Nanobody mutations against a Listeria SseB C-terminal domain protein

The target is the enhanced serine sensitivity protein SseB C-terminal domain-containing protein of Listeria monocytogenes, or possibly one domain of it: FLEEEMLNIKSGEQLSIGLPENVPRLLENNLITYFEKNQKINSAYLLQILRRQRDKSLLLVVDFNGGEDEFQRMVRELEMSITTEDIFEVISLDTDFSKEITEGKTPIYNKQ

The starting binder is a 124-residue nanobody: QVQLQESGGGLVQAGGSLRLSCAASEHSYFLKAMGWFRQAPGKEREFVAAIRLNGGSTYYADSVKGRFTISRDNAKRTQYLQMSSLKPEDTAVYYCAAKFGLLGTDLEGLYNYWGQGTQVTVSS

This is the structural model for those sequences.
């Protein structure tokens, strides 16, 4: 990881959440194309969760200005945009946790 | 809309057992994992247990391993937390939660939907 934030959790498992090192260009372009079409998305951050020795997942944190049904639809549409077997997590930028892990990081998308 | 409704809380004596249930609405078929968290007065909310809906893998906080069992009835879209050998320190409001992703089942910040909570009180 080029930059990462280490979080110690009380579950007995160490995790890191940080910027992904090698984002496939096609994936990044597909995400940005989708974000540009969804007027409810103000910005989005692409991060990576890494468990020590087993699993990694891309984490998308979205500043979303819409209702619950719209958010669920966004998640489904994003999942259909994934053409590989990447594991994908999606949360909203509306909690202390989501704000902490995005603090000081550059979003991959900002609505203009 | 996903709606989660907990039930089964109550008062029980130390050493006793209790089963919590969490029913999810019919809009829940997009969810990938569900979990239980708890919050005692004056403390931070903490992870208890989780289950992946695909494959049924389970995860437990160290403090409840061997005493609590999470399970799921896919046909009823209901998950259960069987609590045994209860201790006064298990006293808390228990929250059901659900998420779209499979990882970080112990990180409350990755959960998308939450129930209202059900009180569990373990008397000595």
């Amino acid at each position: 990881f080029l930059e990462e934030e280490m979080l110690n959790i009380k579950s007995g498992e160490q995790l890191s959440i940080g910027l992904p090192e090698n984002v496939p260009r096609l994936l990044e372009n597909n995400l940005i194309t989708y974000f540009e079409k969804n007027q409810k998305i103000n910005s989005a951050y692409l991060l990576q969760i890494l468990r020590r020795q087993r699993d990694k997942s891309l984490l998308l944190v979205v500043d979303f200005n819409g209702g619950e049904d719209e958010f669920q639809r966004m998640v489904r549409e994003l999942e259909m945009s994934i053409t590989t077997e990447d594991i994908f997590e999606v949360i909203s930028l509306d909690t202390d946790f989501s704000k902490e892990i995005t603090e000081g990081k550059t979003p991959i998308y900002n609505k203009q | 809309q996903v709606q989660l409704q907990e039930s089964g809380g109550g008062l029980v004596q130390a050493g006793g057992s209790l089963r919590l249930s969490c029913a999810a609405s019919e809009h829940s078929y997009f969810l990938k994992a569900m979990g239980w968290f708890r919050q005692a007065p004056g403390k931070e909310r903490e992870f208890v247990a989780a289950i992946r809906l695909n494959g049924g893998s389970t995860y437990y906080a160290d403090s409840v391993k061997g005493r609590f069992t999470i399970s799921r009835d896919n046909a009823k879209r209901t998950q259960y937390l069987q609590m045994s050998s209860l201790k006064p320190e298990d006293t808390a409001v228990y929250y059901c939660a659900a998420k779209f992703g499979l990882l970080g089942t112990d990180l409350e910040g990755l959960y998308n939907y939450w129930g209202q909570g059900t009180q569990v009180t373990v008397s000595s």

The site spans a target helix carrying E68, F71, Q72, V75, R76 and E79, strands carrying L15, I49, R51, L59, E89 and I91, and a loop from I9 to E13. The nanobody meets it mainly through its CDR3 loop, with CDR1 beside the helix. Numbering is sequential along each chain and follows no antibody scheme. All structures and binding effects here are computed, so experiments might show something different. Each variant is compared with the parent sequence, the best design so far.

1. What does K32→H in the binder's CDR1 do? Prediction: it is harmless but no improvement, so the parent sequence stays. Lysine forms a salt bridge with target E79, which histidine only grazes. Elsewhere, binder G104 and T105 gain hydrogen bonds to target E13, while binder Q1 loses its contacts with target E68 and D69. These changes may offset one another.

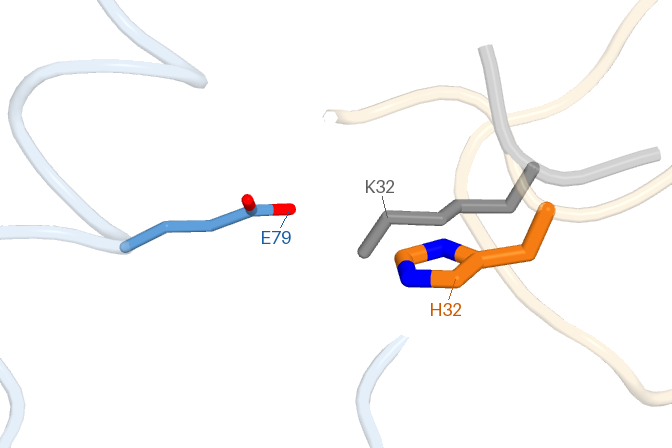
K32→H beside target E79, with the old side chain gray, the new one orange and target residues blue. The close-ups each come from a single predicted structure, whose polar contacts are dashed; some don't hold up in repeat predictions, and the text doesn't count them.

2. How does L110→Y in CDR3 fare? Prediction: the mutation is harmful and is dropped. Leucine rests against target I49, L59, I91 and F97, whereas the tyrosine variant cannot be placed reliably. This hydrophobic patch may lack room for a ring with a polar tip.

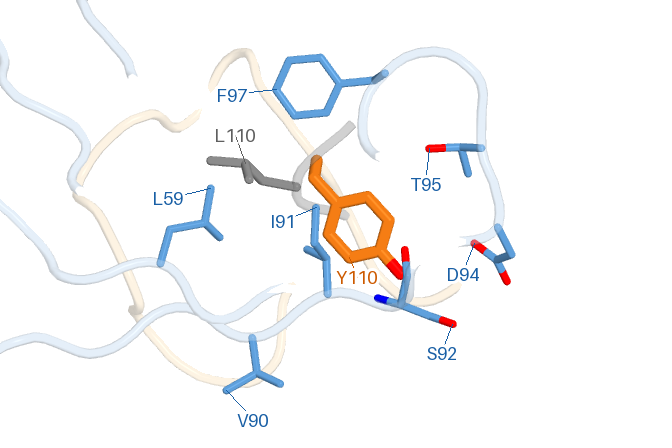
L110→Y laid onto the parent's pose, near target L59, I91 and F97.

3. What follows from F30→L in CDR1? Prediction: it is helpful, and L30 joins the parent sequence. Phenylalanine lies against target R76, while leucine reaches both V75 and R76. The smaller, branched side chain probably fits the helix surface better, although binder L103 loses contact with target D55.

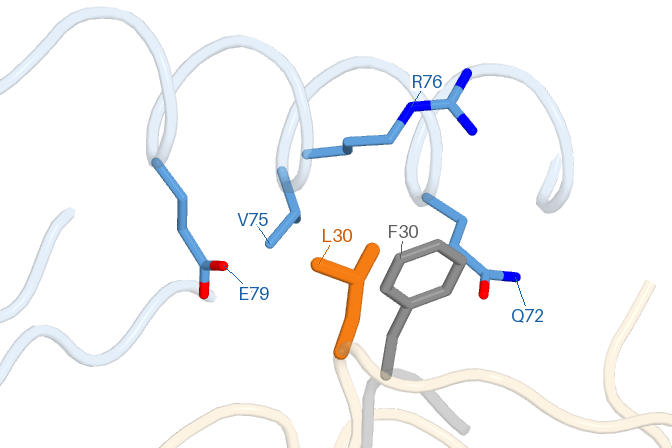
F30→L with target Q72, V75, R76 and E79.

4. What happens with G101→S in CDR3? Prediction: it is very harmful, so glycine stays. The glycine backbone hydrogen-bonds to target E89, and with serine no dependable binding arrangement emerges. The loop may need a backbone shape that glycine adopts most easily.

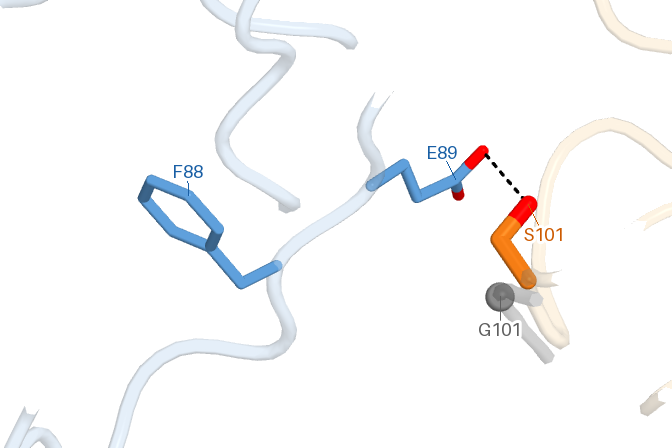
G101→S beside target F88 and E89.

5. How does K99→R in CDR3 affect binding? Prediction: the swap is very harmful and is discarded. Lysine pairs with target E89, but the arginine variant has no convincing position on the target. Since both are positive, arginine's size or geometry is the likelier problem.

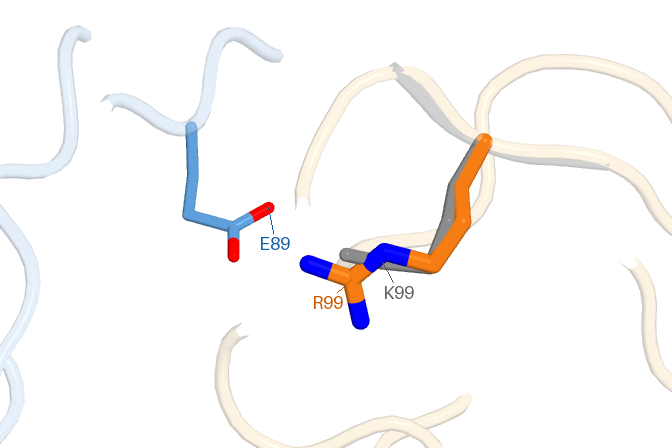
K99→R overlaid on the parent's pose, with target E89.

6. What about S28→W in CDR1? Prediction: tryptophan is very harmful here, and serine remains. Serine makes no lasting target contact, and the variant's placement is uncertain. No lost contact of serine explains this, though the bulky ring might crowd or reshape the loop.

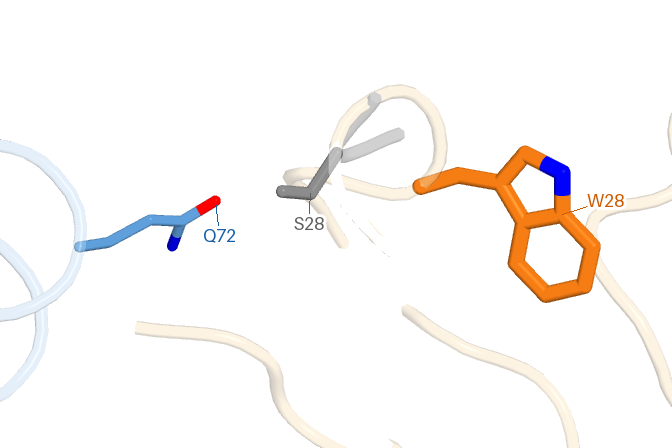
S28→W laid onto the parent's pose, near target Q72.

7. What does D106→F in CDR3 do? Prediction: it is harmful and is not kept. Aspartate hydrogen-bonds to target S11 while sitting near the similarly charged E13. Phenylalanine instead leans on target I9, E13 and L15. Binder L103 regains target D55, but binder F100 loses target F71. The added packing apparently fails to repay the losses.

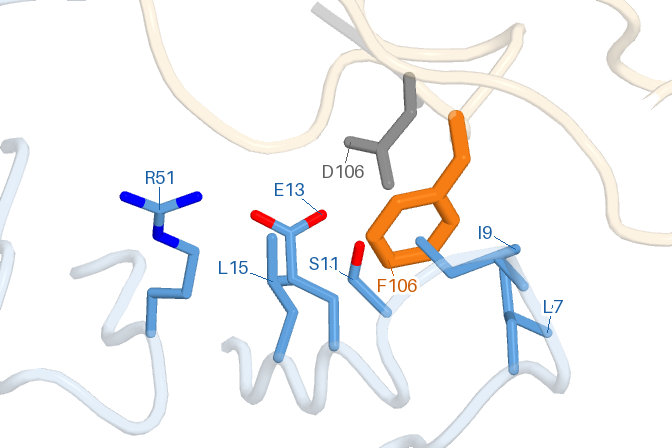
D106→F among target I9, S11, E13, L15 and R51.

8. How does K32→H fare with L30 in the parent sequence? Prediction: it is harmful, so lysine stays. The salt bridge to target E79 disappears and histidine finds no stable partner. Unlike in variant 1, no new bonds appear elsewhere, which may explain the difference.

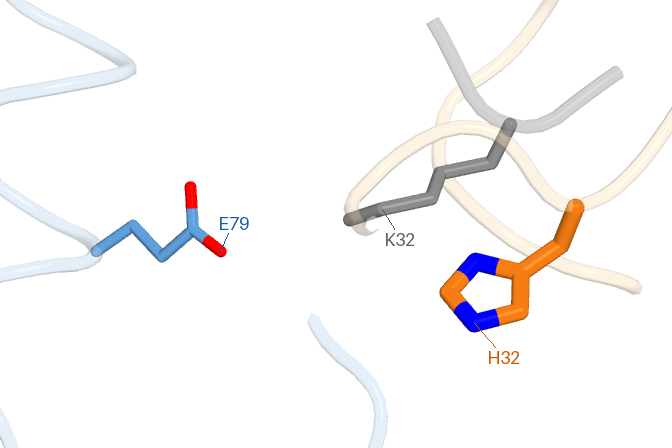
K32→H next to target E79.

9. What comes of Y29→D in CDR1? Prediction: the mutation is harmless, brings no clear gain and is left out. Tyrosine only brushes target R76, whereas aspartate forms a salt bridge with it, and binder Y113 adds a hydrogen bond to target E68. The cost of stripping water from the charges may cancel the benefit.

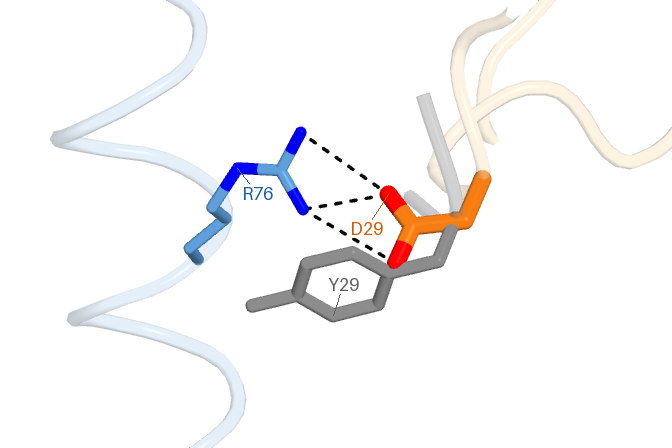
Y29→D beside target R76.

10. What is the effect of G101→M in CDR3? Prediction: it is harmful, and glycine is retained. The backbone hydrogen bond to target E89 gives way to methionine contacts with target L59, E89, I91 and F97, and the nanobody shifts. CDR1 gains contacts with target F71 and Q72, but binder L30, K99 and F100 lose target R76, E89 and F71, respectively. Together with the serine variant, this suggests that a side chain here disturbs the loop's fit.

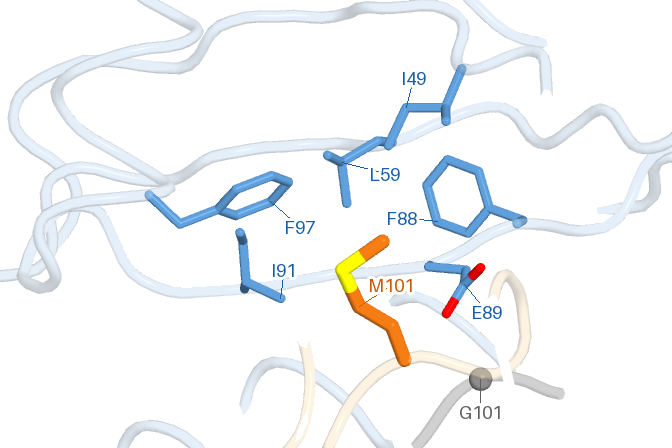
G101→M with target I49, L59, E89, I91 and F97.

11. How does N112→H in CDR3 turn out? Prediction: histidine is helpful and is carried forward. Asparagine hydrogen-bonds to the backbone of target V90. Histidine instead bonds to target E68 and lies against F71, while binder Y113 also gains a hydrogen bond to that glutamate. A polar ring seems to suit this pairing of acidic and aromatic residues.

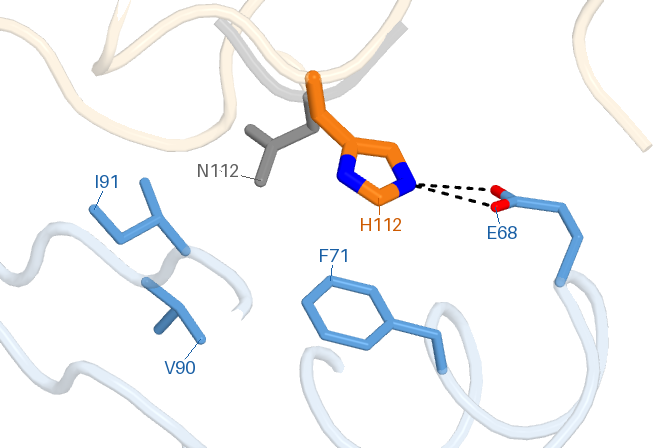
N112→H among target E68, F71, V90 and I91.

12. What happens with G104→L in CDR3? Prediction: it is very helpful and enters the parent sequence. The backbone hydrogen bond at this position switches from target E13 to R51. Binder L103 trades target K56 and S57 for packing against R51 and E89, binder L107 reaches target F97, and binder G101 loses its bond to target E89. The new side chain shows no packing of its own, so the gain probably comes from reshaping the loop.

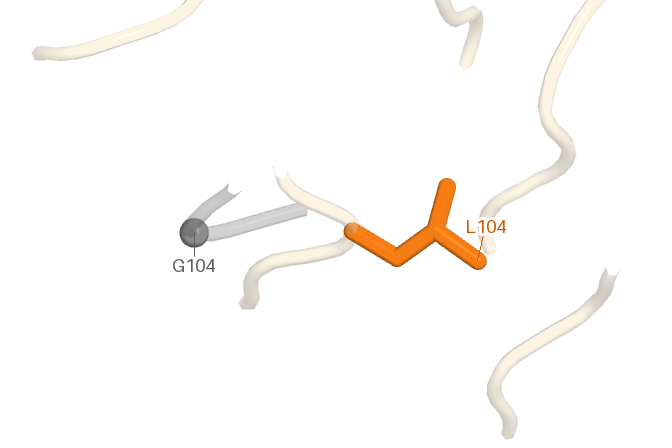
G104→L, with the old binder laid onto the new pose and no target residue close enough to draw.

13. What does K32→H do alongside binder L30, L104 and H112? Prediction: it is harmful, and lysine is kept. The salt bridge to target E79 becomes a hydrogen bond, presumably a weaker link. Binder E44 in the framework gains a salt bridge to target K10, but binder L107 loses target F97.

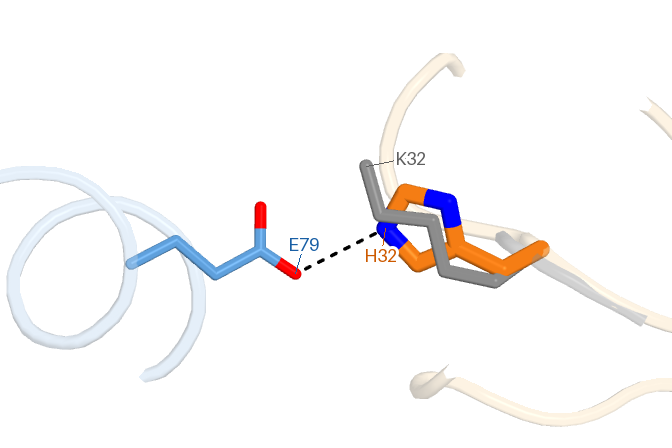
K32→H shown with target E79.

14. How does L103→M in CDR3 fare? Prediction: the exchange is harmless without being an advance, so leucine stays. Both residues nestle against target I49, R51 and E89 and make a backbone hydrogen bond to E89. Either hydrophobic chain appears to fill the space.

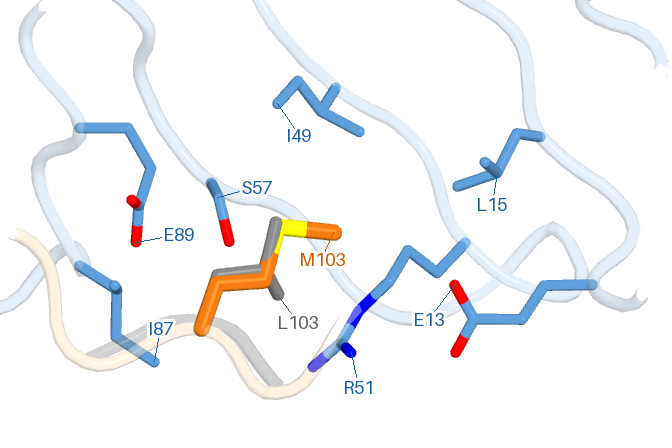
L103→M with target I49, R51, S57 and E89.

15. What follows from E108→R in CDR3? Prediction: reversing this charge is very harmful, and glutamate remains. Glutamate has no persistent target partner, yet the arginine variant yields no trustworthy complex. The contacts do not explain the result.

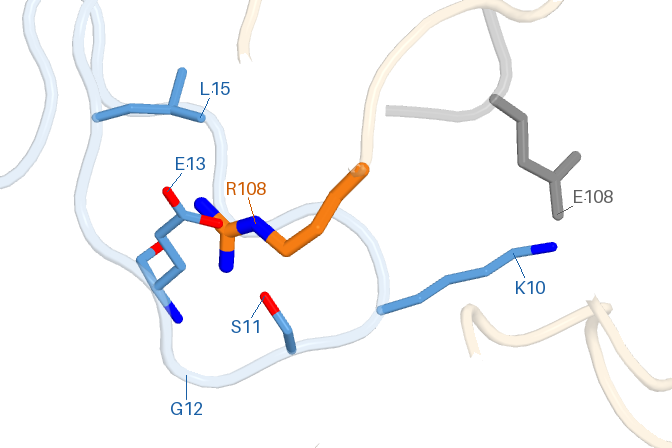
E108→R overlaid on the parent's pose, near target K10, S11, E13 and L15.

16. What about L103→E in CDR3? Prediction: it is harmful and is set aside. Glutamate keeps leucine's backbone bond and packing with target E89, and adds a salt bridge to target R51 and a hydrogen bond to S57. However, it gives up packing against target I49 and R51 and brings a negative charge near E89. Binder Y29 gains a bond to target R76, while binder L104 and L107 lose target R51 and F97, respectively. Repulsion and lost packing likely outweigh the new polar bonds.

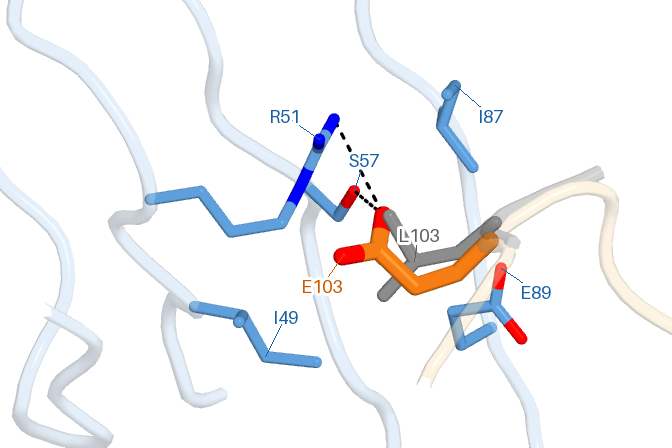
L103→E among target I49, R51, S57, I87 and E89.

17. How does D106→K in CDR3 affect binding? Prediction: the mutation is harmful, so aspartate stays. Lysine keeps the hydrogen bond to target S11 and removes the like-charge pairing with E13, but no longer fits closely against S11, and binder L103 loses target R51. As with phenylalanine, a larger residue here may unsettle other parts of CDR3.

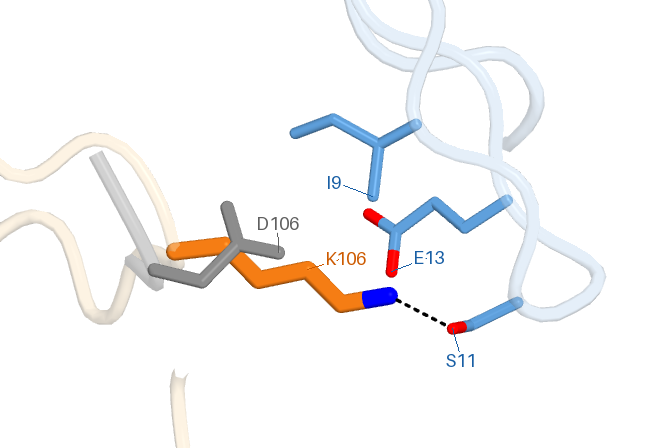
D106→K beside target I9, S11 and E13.

The best design carries F30→L, G104→L and N112→H, has a confidently modelled interface and is predicted to be far better than the start: QVQLQESGGGLVQAGGSLRLSCAASEHSYLLKAMGWFRQAPGKEREFVAAIRLNGGSTYYADSVKGRFTISRDNAKRTQYLQMSSLKPEDTAVYYCAAKFGLLLTDLEGLYHYWGQGTQVTVSS

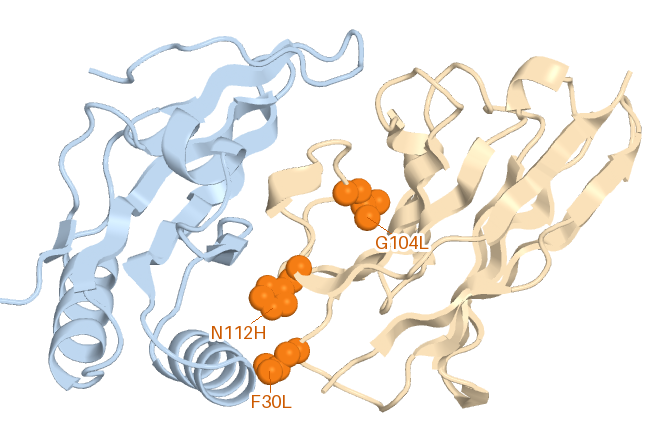
The final complex, with the target pale blue, the binder pale orange and side chains that differ from the start as orange spheres.

Against this target, the predictions favor a CDR3 rich in hydrophobic side chains: binder F100 on target F71 and V75, binder L107 on target I9, L15 and F97, and binder L110 on target L59 and I91. Binder position 103 suits leucine or methionine, and 104 favors leucine over glycine. Backbone hydrogen bonds from binder residues 102 to 104 tie the loop to target E89 and R51.

Along the target helix, they favor binder L30 for its aliphatic fit, and the hydrogen-bonding rings of binder H112 and Y113 beside target E68. They also favor lysines at binder positions 32 and 99, facing target E79 and E89, and a compact aspartate at 106 beside target S11.

In the binder, the predictions argue against replacing G101, putting tryptophan at 28 or tyrosine at 110, placing an acid at 103, or using arginine at 99 or 108. Extra contacts at one position do not ensure better predicted binding, especially when others are lost around it.